Interviewer: The target is a DUF1919 domain-containing protein from Gammaproteobacteria.

Target sequence: MNRVILFLYRKTLFTFFRFFKKRSYRNKNKEKNITIISSNCIGGCIYNDLGLKFNSPTINLFFEANNYIKFCKNLKYYLNVELIESKNTKTTYPIGILDDIEIHFLHYSNFFEAKKKWDSRKKRVNYEKLFFIMTDRDKCNNTHVTQFLNLPYKNKIFFSSKNININDNSFIYCYKEKGEYISQNFPTFRKYEKYINIIDWINKQ

Starting minibinder: MSRLELARRLIRLFLEFLRYAIKQQNRPRSEDDDDRGENFNDDYGYGSHNRPFMSPAEIILAVIVFLPFLRAILEND

Backbone model:
Amino acid sequence: MNRVILFLYRKTLFTFFRFFKKRSYRNKNKEKNITIISSNCIGGCIYNDLGLKFNSPTINLFFEANNYIKFCKNLKYYLNVELIESKNTKTTYPIGILDDIEIHFLHYSNFFEAKKKWDSRKKRVNYEKLFFIMTDRDKCNNTHVTQFLNLPYKNKIFFSSKNININDNSFIYCYKEKGEYISQNFPTFRKYEKYINIIDWINKQ
Amino acid sequence: MSRLELARRLIRLFLEFLRYAIKQQNRPRSEDDDDRGENFNDDYGYGSHNRPFMSPAEIILAVIVFLPFLRAILEND
């Protein structure tokens, strides 16, 4: 679809329908102090739709798959490491470093802003109500999928464009996603809503 | 539900949506707004994560787009 047409639709009709969907979500949701750890922008979209404070540092950013797995395996450690700037990057957005992992602050104008938000938001993490999201983007392979699903967290979802024959309720085959990995507009158009009930997942109904 | 009842309800909902959008234009902004999901802007815009719900131009566009949408509902079986 033409990018201009998608942009206009996104700003008009999509926004109209989302206005009422968000109201429905906020009326149904009972969980207020949750932490969503997300490999990309899906977590932020869920916080937006539920109208919740960002009690998570993983907002408006992404990880490459290997780095995300490391981050999730030792969450408390990495949240206590100082975020430092990666200099001389080729990207238009800042890259941060936590010890041995990199974070792509895609939607931040500079590292100072990214660090300010990261440091304030990481203090609001609720380790008693953790929810983990990953997709098959950003150099993800089948080993990473297995590593993610084997993490010792009960609230996990992996969104995949491919059916790789995994028998795990946390693995979601997104049959409408036809590419080699989840499309770039999967978060902004809320395409994940076709495959899971967000309220049921967050509230464990 | 008749097509006329559906159209009436959609007009009412659209007016409610417009009222909210206009109210957000006039709402004072604070640093705390940047940390709440309801003010989150996920358009992938550089430095745009704390912008108004809809610009005045976007509101006008929504009205323009809504009219043919409503007409299509009234003309369909």

Every structure, gain, loss and neutral effect here is computed rather than measured.

The first variant is F14K/D32M/Y44R/L61A. Binder Phe14 rests on target Phe16, and binder Leu61 on target Leu8 and Thr12. In the binder's loop, Asp32 has no steady partner and Tyr44 grazes target His107. Does this variant lose predicted affinity?

Designer: Yes, a great deal. No reliable bound structure emerges. Removing hydrophobic contacts from both helices may contribute, but I can't single out one mutation.

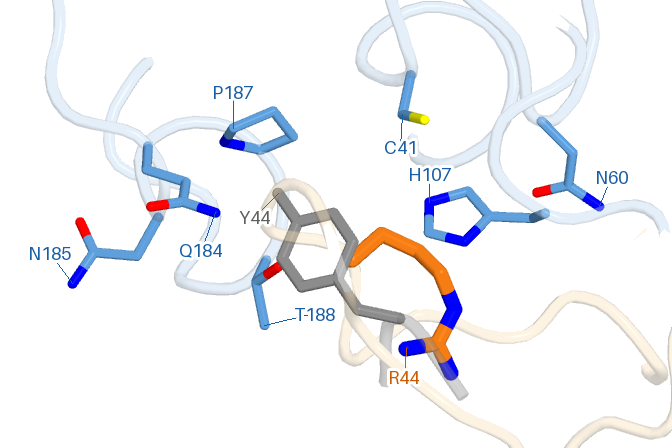
Y44R near target Cys41, His107 and Gln184, with the old side chain gray, the new one orange and target residues blue. Dashes in these pictures mark polar contacts in a single prediction; the discussion ignores those that don't recur across predictions.

Interviewer: In D34R/F40M/D43E/L61K, binder Asp34 loses a side chain whose backbone hydrogen-bonds to target Arg121. Binder Phe40 sits among target Gly44, Cys45, Asn48, Phe54 and Asn60, binder Asp43 pairs with target Arg10 and Lys11, and binder Leu61 changes again. Would dropping this variant mean missing a better binder?

Designer: No, drop it; predicted binding falls steeply. Its placement is too uncertain to read contacts from, though lysine may suit leucine's packing site poorly.

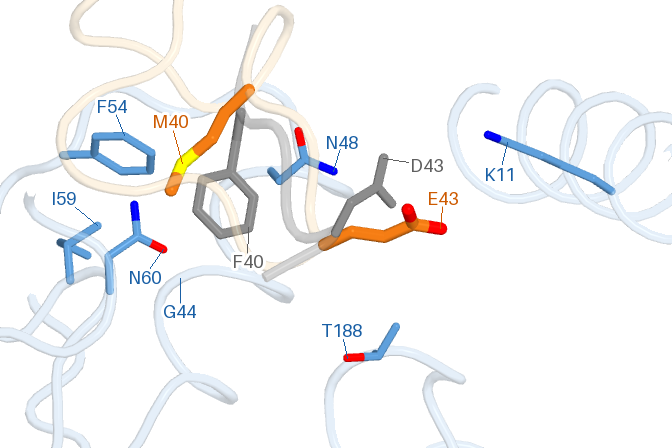
F40M and D43E with target Lys11, Asn48, Phe54 and Thr188.

Interviewer: Binder Leu13 lies against target Phe16 and Phe20, and binder Ala62 against target Thr12. Binder Tyr46 skims target Tyr108 and Ser109, and binder Gly47 skims target His107. Estimate whether L13A/Y46D/G47D/A62S improves, impairs or maintains binding.

Designer: It is predicted to improve binding and becomes the reference. Binder Ala13, Asp47 and Ser62 keep their predecessors' partners, while Asp46 has no lasting contact. These contacts don't explain the gain.

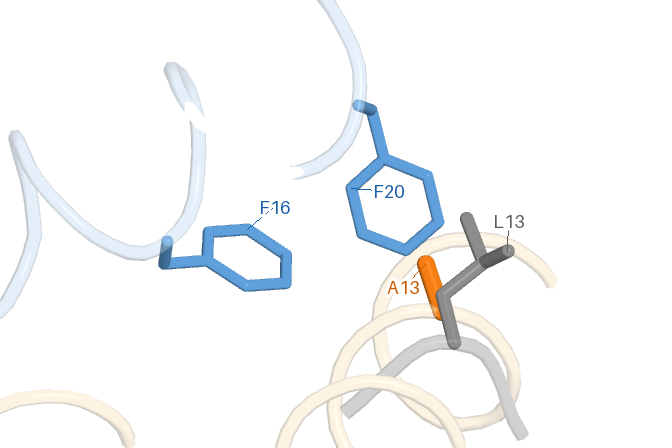
L13A beside target Phe16 and Phe20.

Interviewer: In this reference, binder Tyr20 meets target Phe19, and binder Phe40 meets target Phe54. Binder Arg36 brushes target Gly51 through Phe54, and binder Glu38 brushes target Arg26, Asn48 and Gly51. Does Y20L/R36V/E38T/F40Q lose predicted affinity?

Designer: Yes, heavily, and the complex can't be modelled with confidence. Losing two aromatic rings at the interface is a plausible cause.

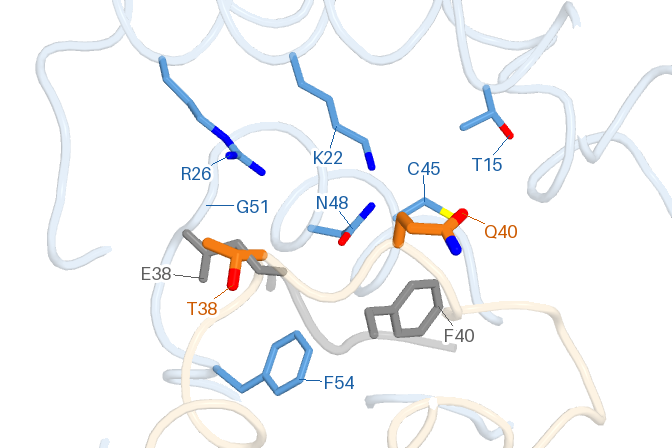
F40Q and E38T laid onto the earlier design's pose, near target Arg26, Asn48 and Phe54.

Interviewer: F14I/Y20H/F40D/F69L replaces the binder rings touching target Phe16, Phe19, Phe54 and, for binder Phe69, target Leu13 and Phe17. If I drop it, do I miss a better binder?

Designer: No, computed binding declines sharply. Binder Ile14 and His20 keep the old partners, and binder Tyr44 gains target Cys41. But binder Asp40 only grazes target Lys22, and binder Leu69 has no stable contact. The lost aromatic packing probably matters.

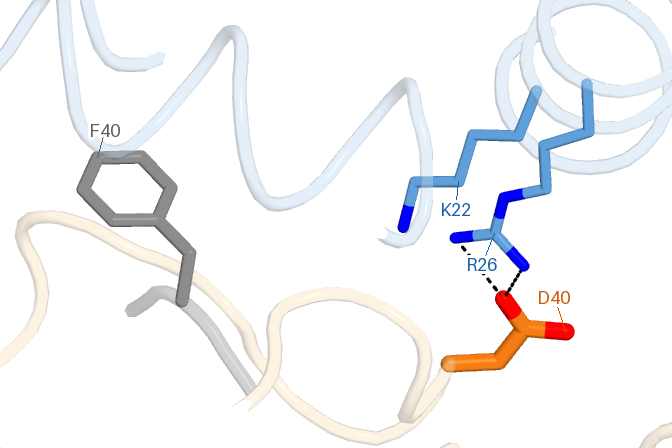
F40D near target Lys22 and Arg26, with the old binder laid onto the new pose.

Interviewer: Binder Leu10, in the first helix, only just reaches target Phe16. Is L10K expected to improve, impair or maintain binding?

Designer: It is expected to impair it severely. Binder Lys10 finds no steady partner and, despite new loop contacts, binder Phe69 leaves target Leu13 and Phe17. A charge beside this hydrophobic face may disturb how the helices sit.

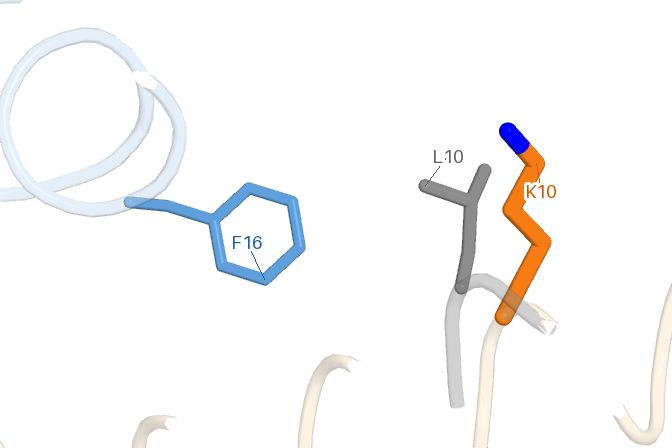
L10K beside target Phe16.

Interviewer: Next is E38H/Y44R/M54L/L61M. Binder Glu38 and Tyr44 make only glancing contacts, binder Met54 touches target Thr15, and binder Leu61 touches target Leu8. Is modelled affinity lost?

Designer: Yes, by a wide margin. Binder Arg44 reaches target Phe62, Leu106 and Gln184 and pairs with target Asp138, but approaches the target's positive Arg137. Meanwhile binder Ala13, Asp43 and Ser62 lose target Phe16, Lys11 and Thr12, respectively. Those losses may outweigh the additions.

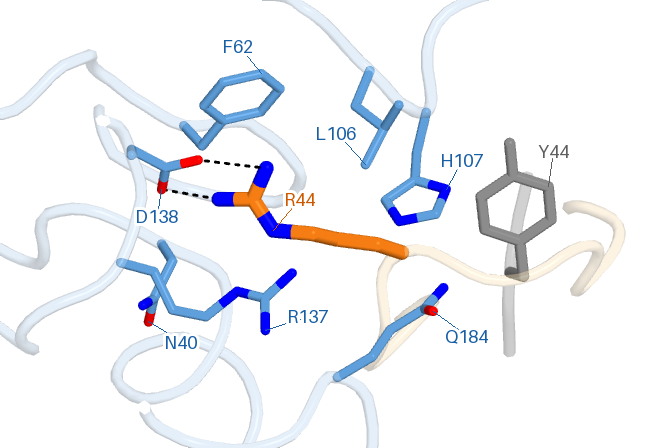
Y44R near target Phe62, Arg137 and Asp138, with the old binder laid onto the new pose.

Interviewer: In the reference, binder Asp34 forms a salt bridge with target Lys117. I'm tempted to drop D34Q. Would I miss a better binder?

Designer: No, predicted binding is about the same, so the reference stays. Binder Gln34 hydrogen-bonds to target Lys117 and, through its backbone, to target Arg121, which may offset the lost bridge.

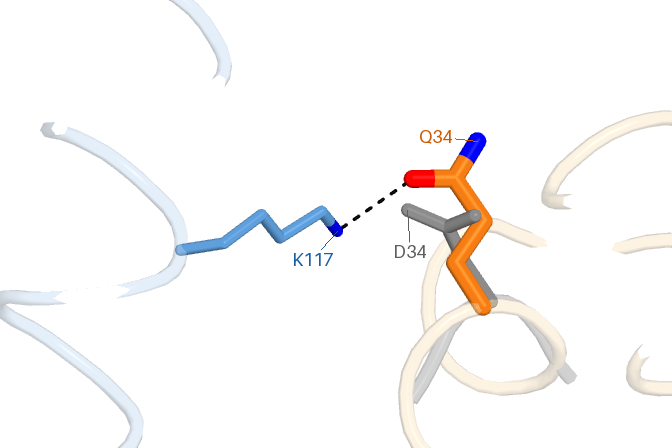
D34Q beside target Lys117.

Interviewer: Binder Phe66, in the second helix, lightly touches target Phe16. What is your estimate for F66Y: improved, impaired or maintained?

Designer: Predicted binding is greatly impaired. Binder Tyr66 has no persistent contact, binder Ala13 loses target Phe16, and binder Phe69 loses target Phe17. The added hydroxyl may be hard to accommodate in hydrophobic packing.

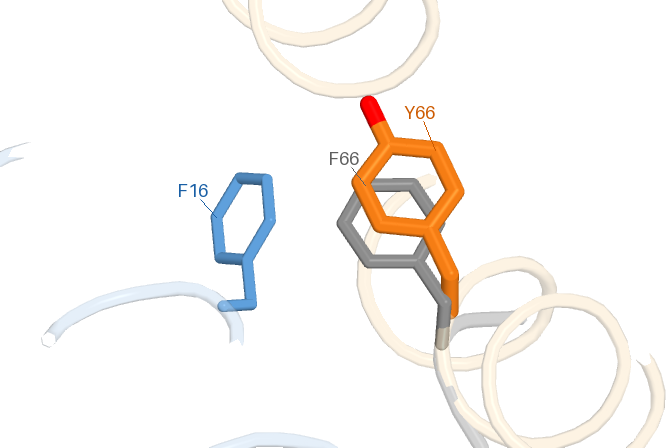
F66Y beside target Phe16.

Interviewer: F40Y adds the same hydroxyl in the loop, where binder Phe40 leans on target Phe54. Does it lose affinity in the prediction?

Designer: No, predicted affinity is preserved, and the reference is unchanged. Binder Tyr40 fits against target Gly44, Asn48, Phe54 and Asn60, hydrogen-bonding to the last. Here the hydroxyl has a partner, which may be why it is tolerated.

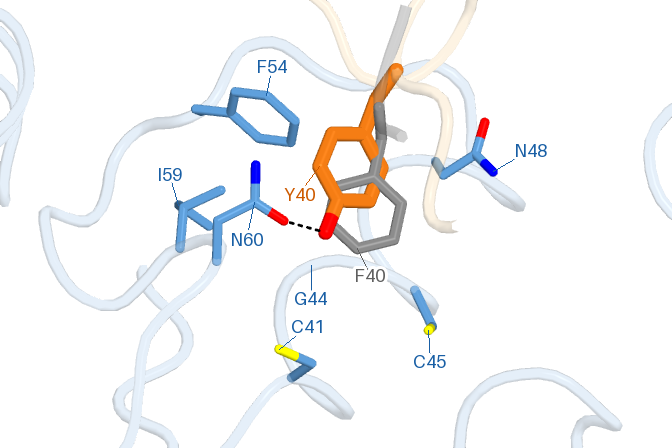
F40Y among target Gly44, Asn48, Phe54 and Asn60.

Interviewer: Binder Asp42 forms salt bridges with target Arg10 and Arg190 and touches target Thr188. Would leaving out D42L mean missing a better binder?

Designer: Yes, keep it; it is predicted to bind better and becomes the reference. Binder Leu42 nestles against target Cys41, His107 and Thr188, and the loop gains backbone hydrogen bonds to target Asn48 and His107. Nonpolar packing seems worth more here than the salt bridges.

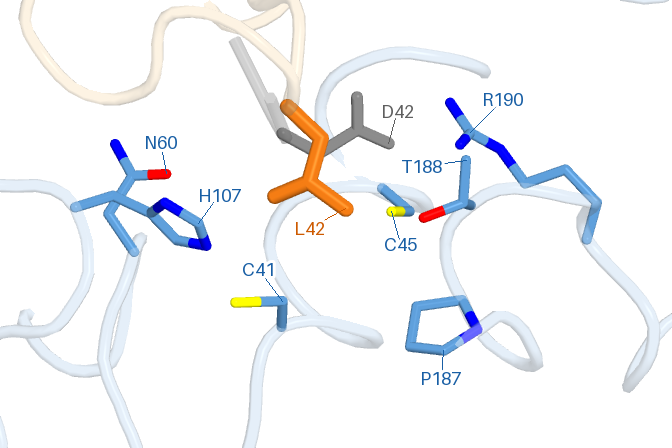
D42L among target Cys41, His107, Thr188 and Arg190.

Interviewer: Next door, binder Asp43 pairs with target Arg10 and Lys11. Estimate whether D43Y improves, impairs or maintains binding.

Designer: It impairs modelled binding. Binder Tyr43 trades both bridges for contact with target Thr188, and the loop loses some backbone hydrogen bonds. Binder Arg51 also comes near target Lys11, so the acid probably helps balance a positive neighbourhood.

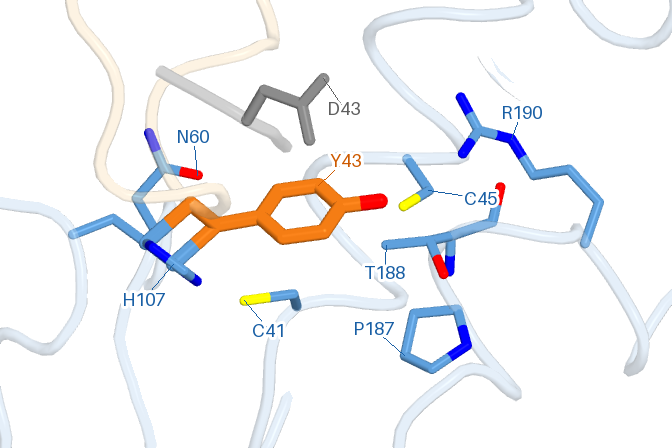
D43Y near target Pro187, Thr188 and Arg190, with the old binder laid onto the new pose.

Interviewer: Binder Asp34 has no consistent partner in the current reference. Does D34A lose predicted affinity?

Designer: No, predicted affinity rises, making this the reference. The backbone of binder Ala34 bonds to target Arg121, while binder Glu31, Phe40 and Leu42 gain target Lys117, Ile59 and Cys45, respectively. Glutamine makes that backbone bond too, without benefit in the earlier reference, so the gain may reflect the wider loop settling.

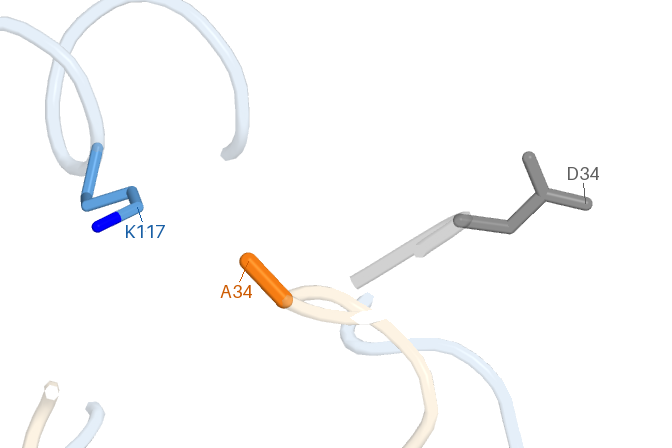
D34A near target Lys117, with the old binder laid onto the new pose.

Interviewer: Binder Phe17, in the first helix, covers target Thr15, Phe16 and Phe19. Would I miss a better binder by dropping F17A?

Designer: No, drop it; computed binding is far worse, with no trustworthy bound arrangement. A methyl group presumably can't fill the space the ring leaves.

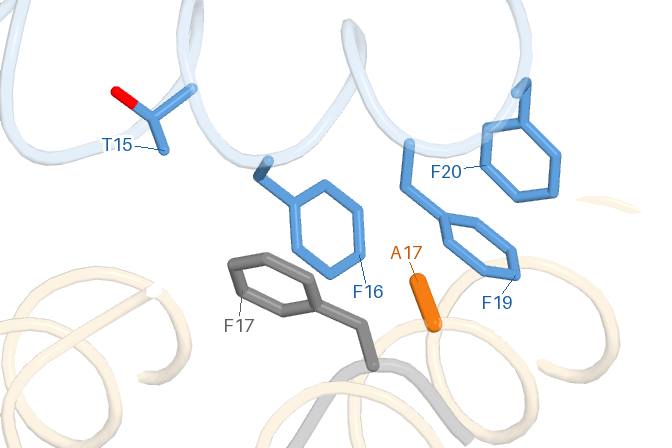
F17A among target Thr15, Phe16, Phe19 and Phe20.

Interviewer: Binder Leu10 grazes target Phe16, and binder Ala13 and Phe14 press against it, with Ala13 also reaching target Phe20. Binder Leu42 contacts target Cys41, Cys45, Pro187 and Thr188. Does L10K/A13Q/F14Y/L42G improve, impair or maintain binding?

Designer: It is predicted to impair it greatly. The mutated helix positions keep their partners, but binder Gly42 merely brushes target Cys45, and binder Glu31 and Ala34 lose their links to target Lys117 and Arg121. L10K is damaging alone, so I can't pin this on L42G.

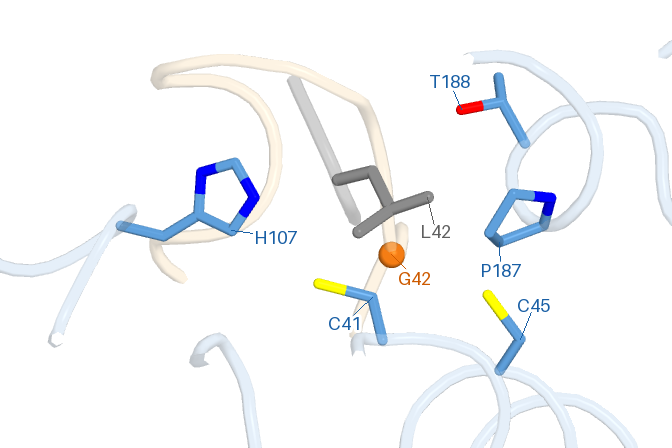
L42G among target Cys41, Cys45, Pro187 and Thr188.

Interviewer: Which design comes out best overall?

Designer: The one carrying L13A/D34A/D42L/Y46D/G47D/A62S. It is predicted to bind far better than the start, with a confidently modelled interface.

Its sequence: MSRLELARRLIRAFLEFLRYAIKQQNRPRSEDDADRGENFNLDYGDDSHNRPFMSPAEIILSVIVFLPFLRAILEND

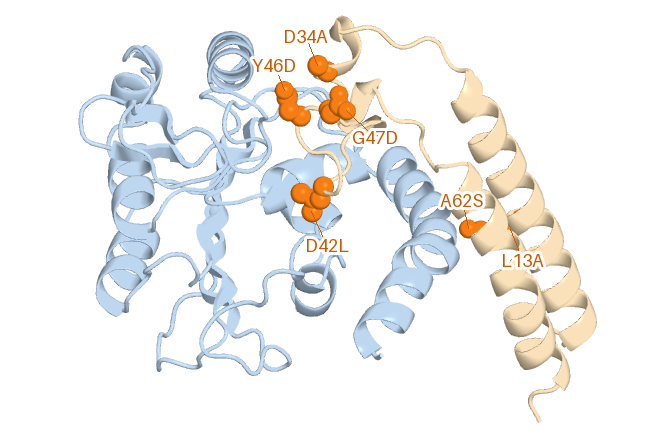
The final complex, with the target pale blue, the binder pale orange and side chains that differ from the start as orange spheres.

Interviewer: What does this target want from a binder?

Designer: The predictions favor hydrophobic cover for the target helix from Leu8 to Phe20. Binder Phe17 appears to need its bulk, and is joined by binder Phe14, Tyr20, Leu61, Val65, Phe66 and Phe69. Small side chains suffice at binder positions 13 and 62.

In the binder's loop, they favor an aromatic ring at 40, leucine over aspartate at 42, alanine at 34 and aspartate at 43, facing target Arg10 and Lys11. Binder Glu16, Asp35 and Glu58 also pair with positive target residues, though no variant tests them.

They argue against shrinking binder Phe17, swapping binder Asp43 for tyrosine, or adding a positive charge at binder position 10 or a hydroxyl at 66, where even light target contact doesn't make a residue safe to change.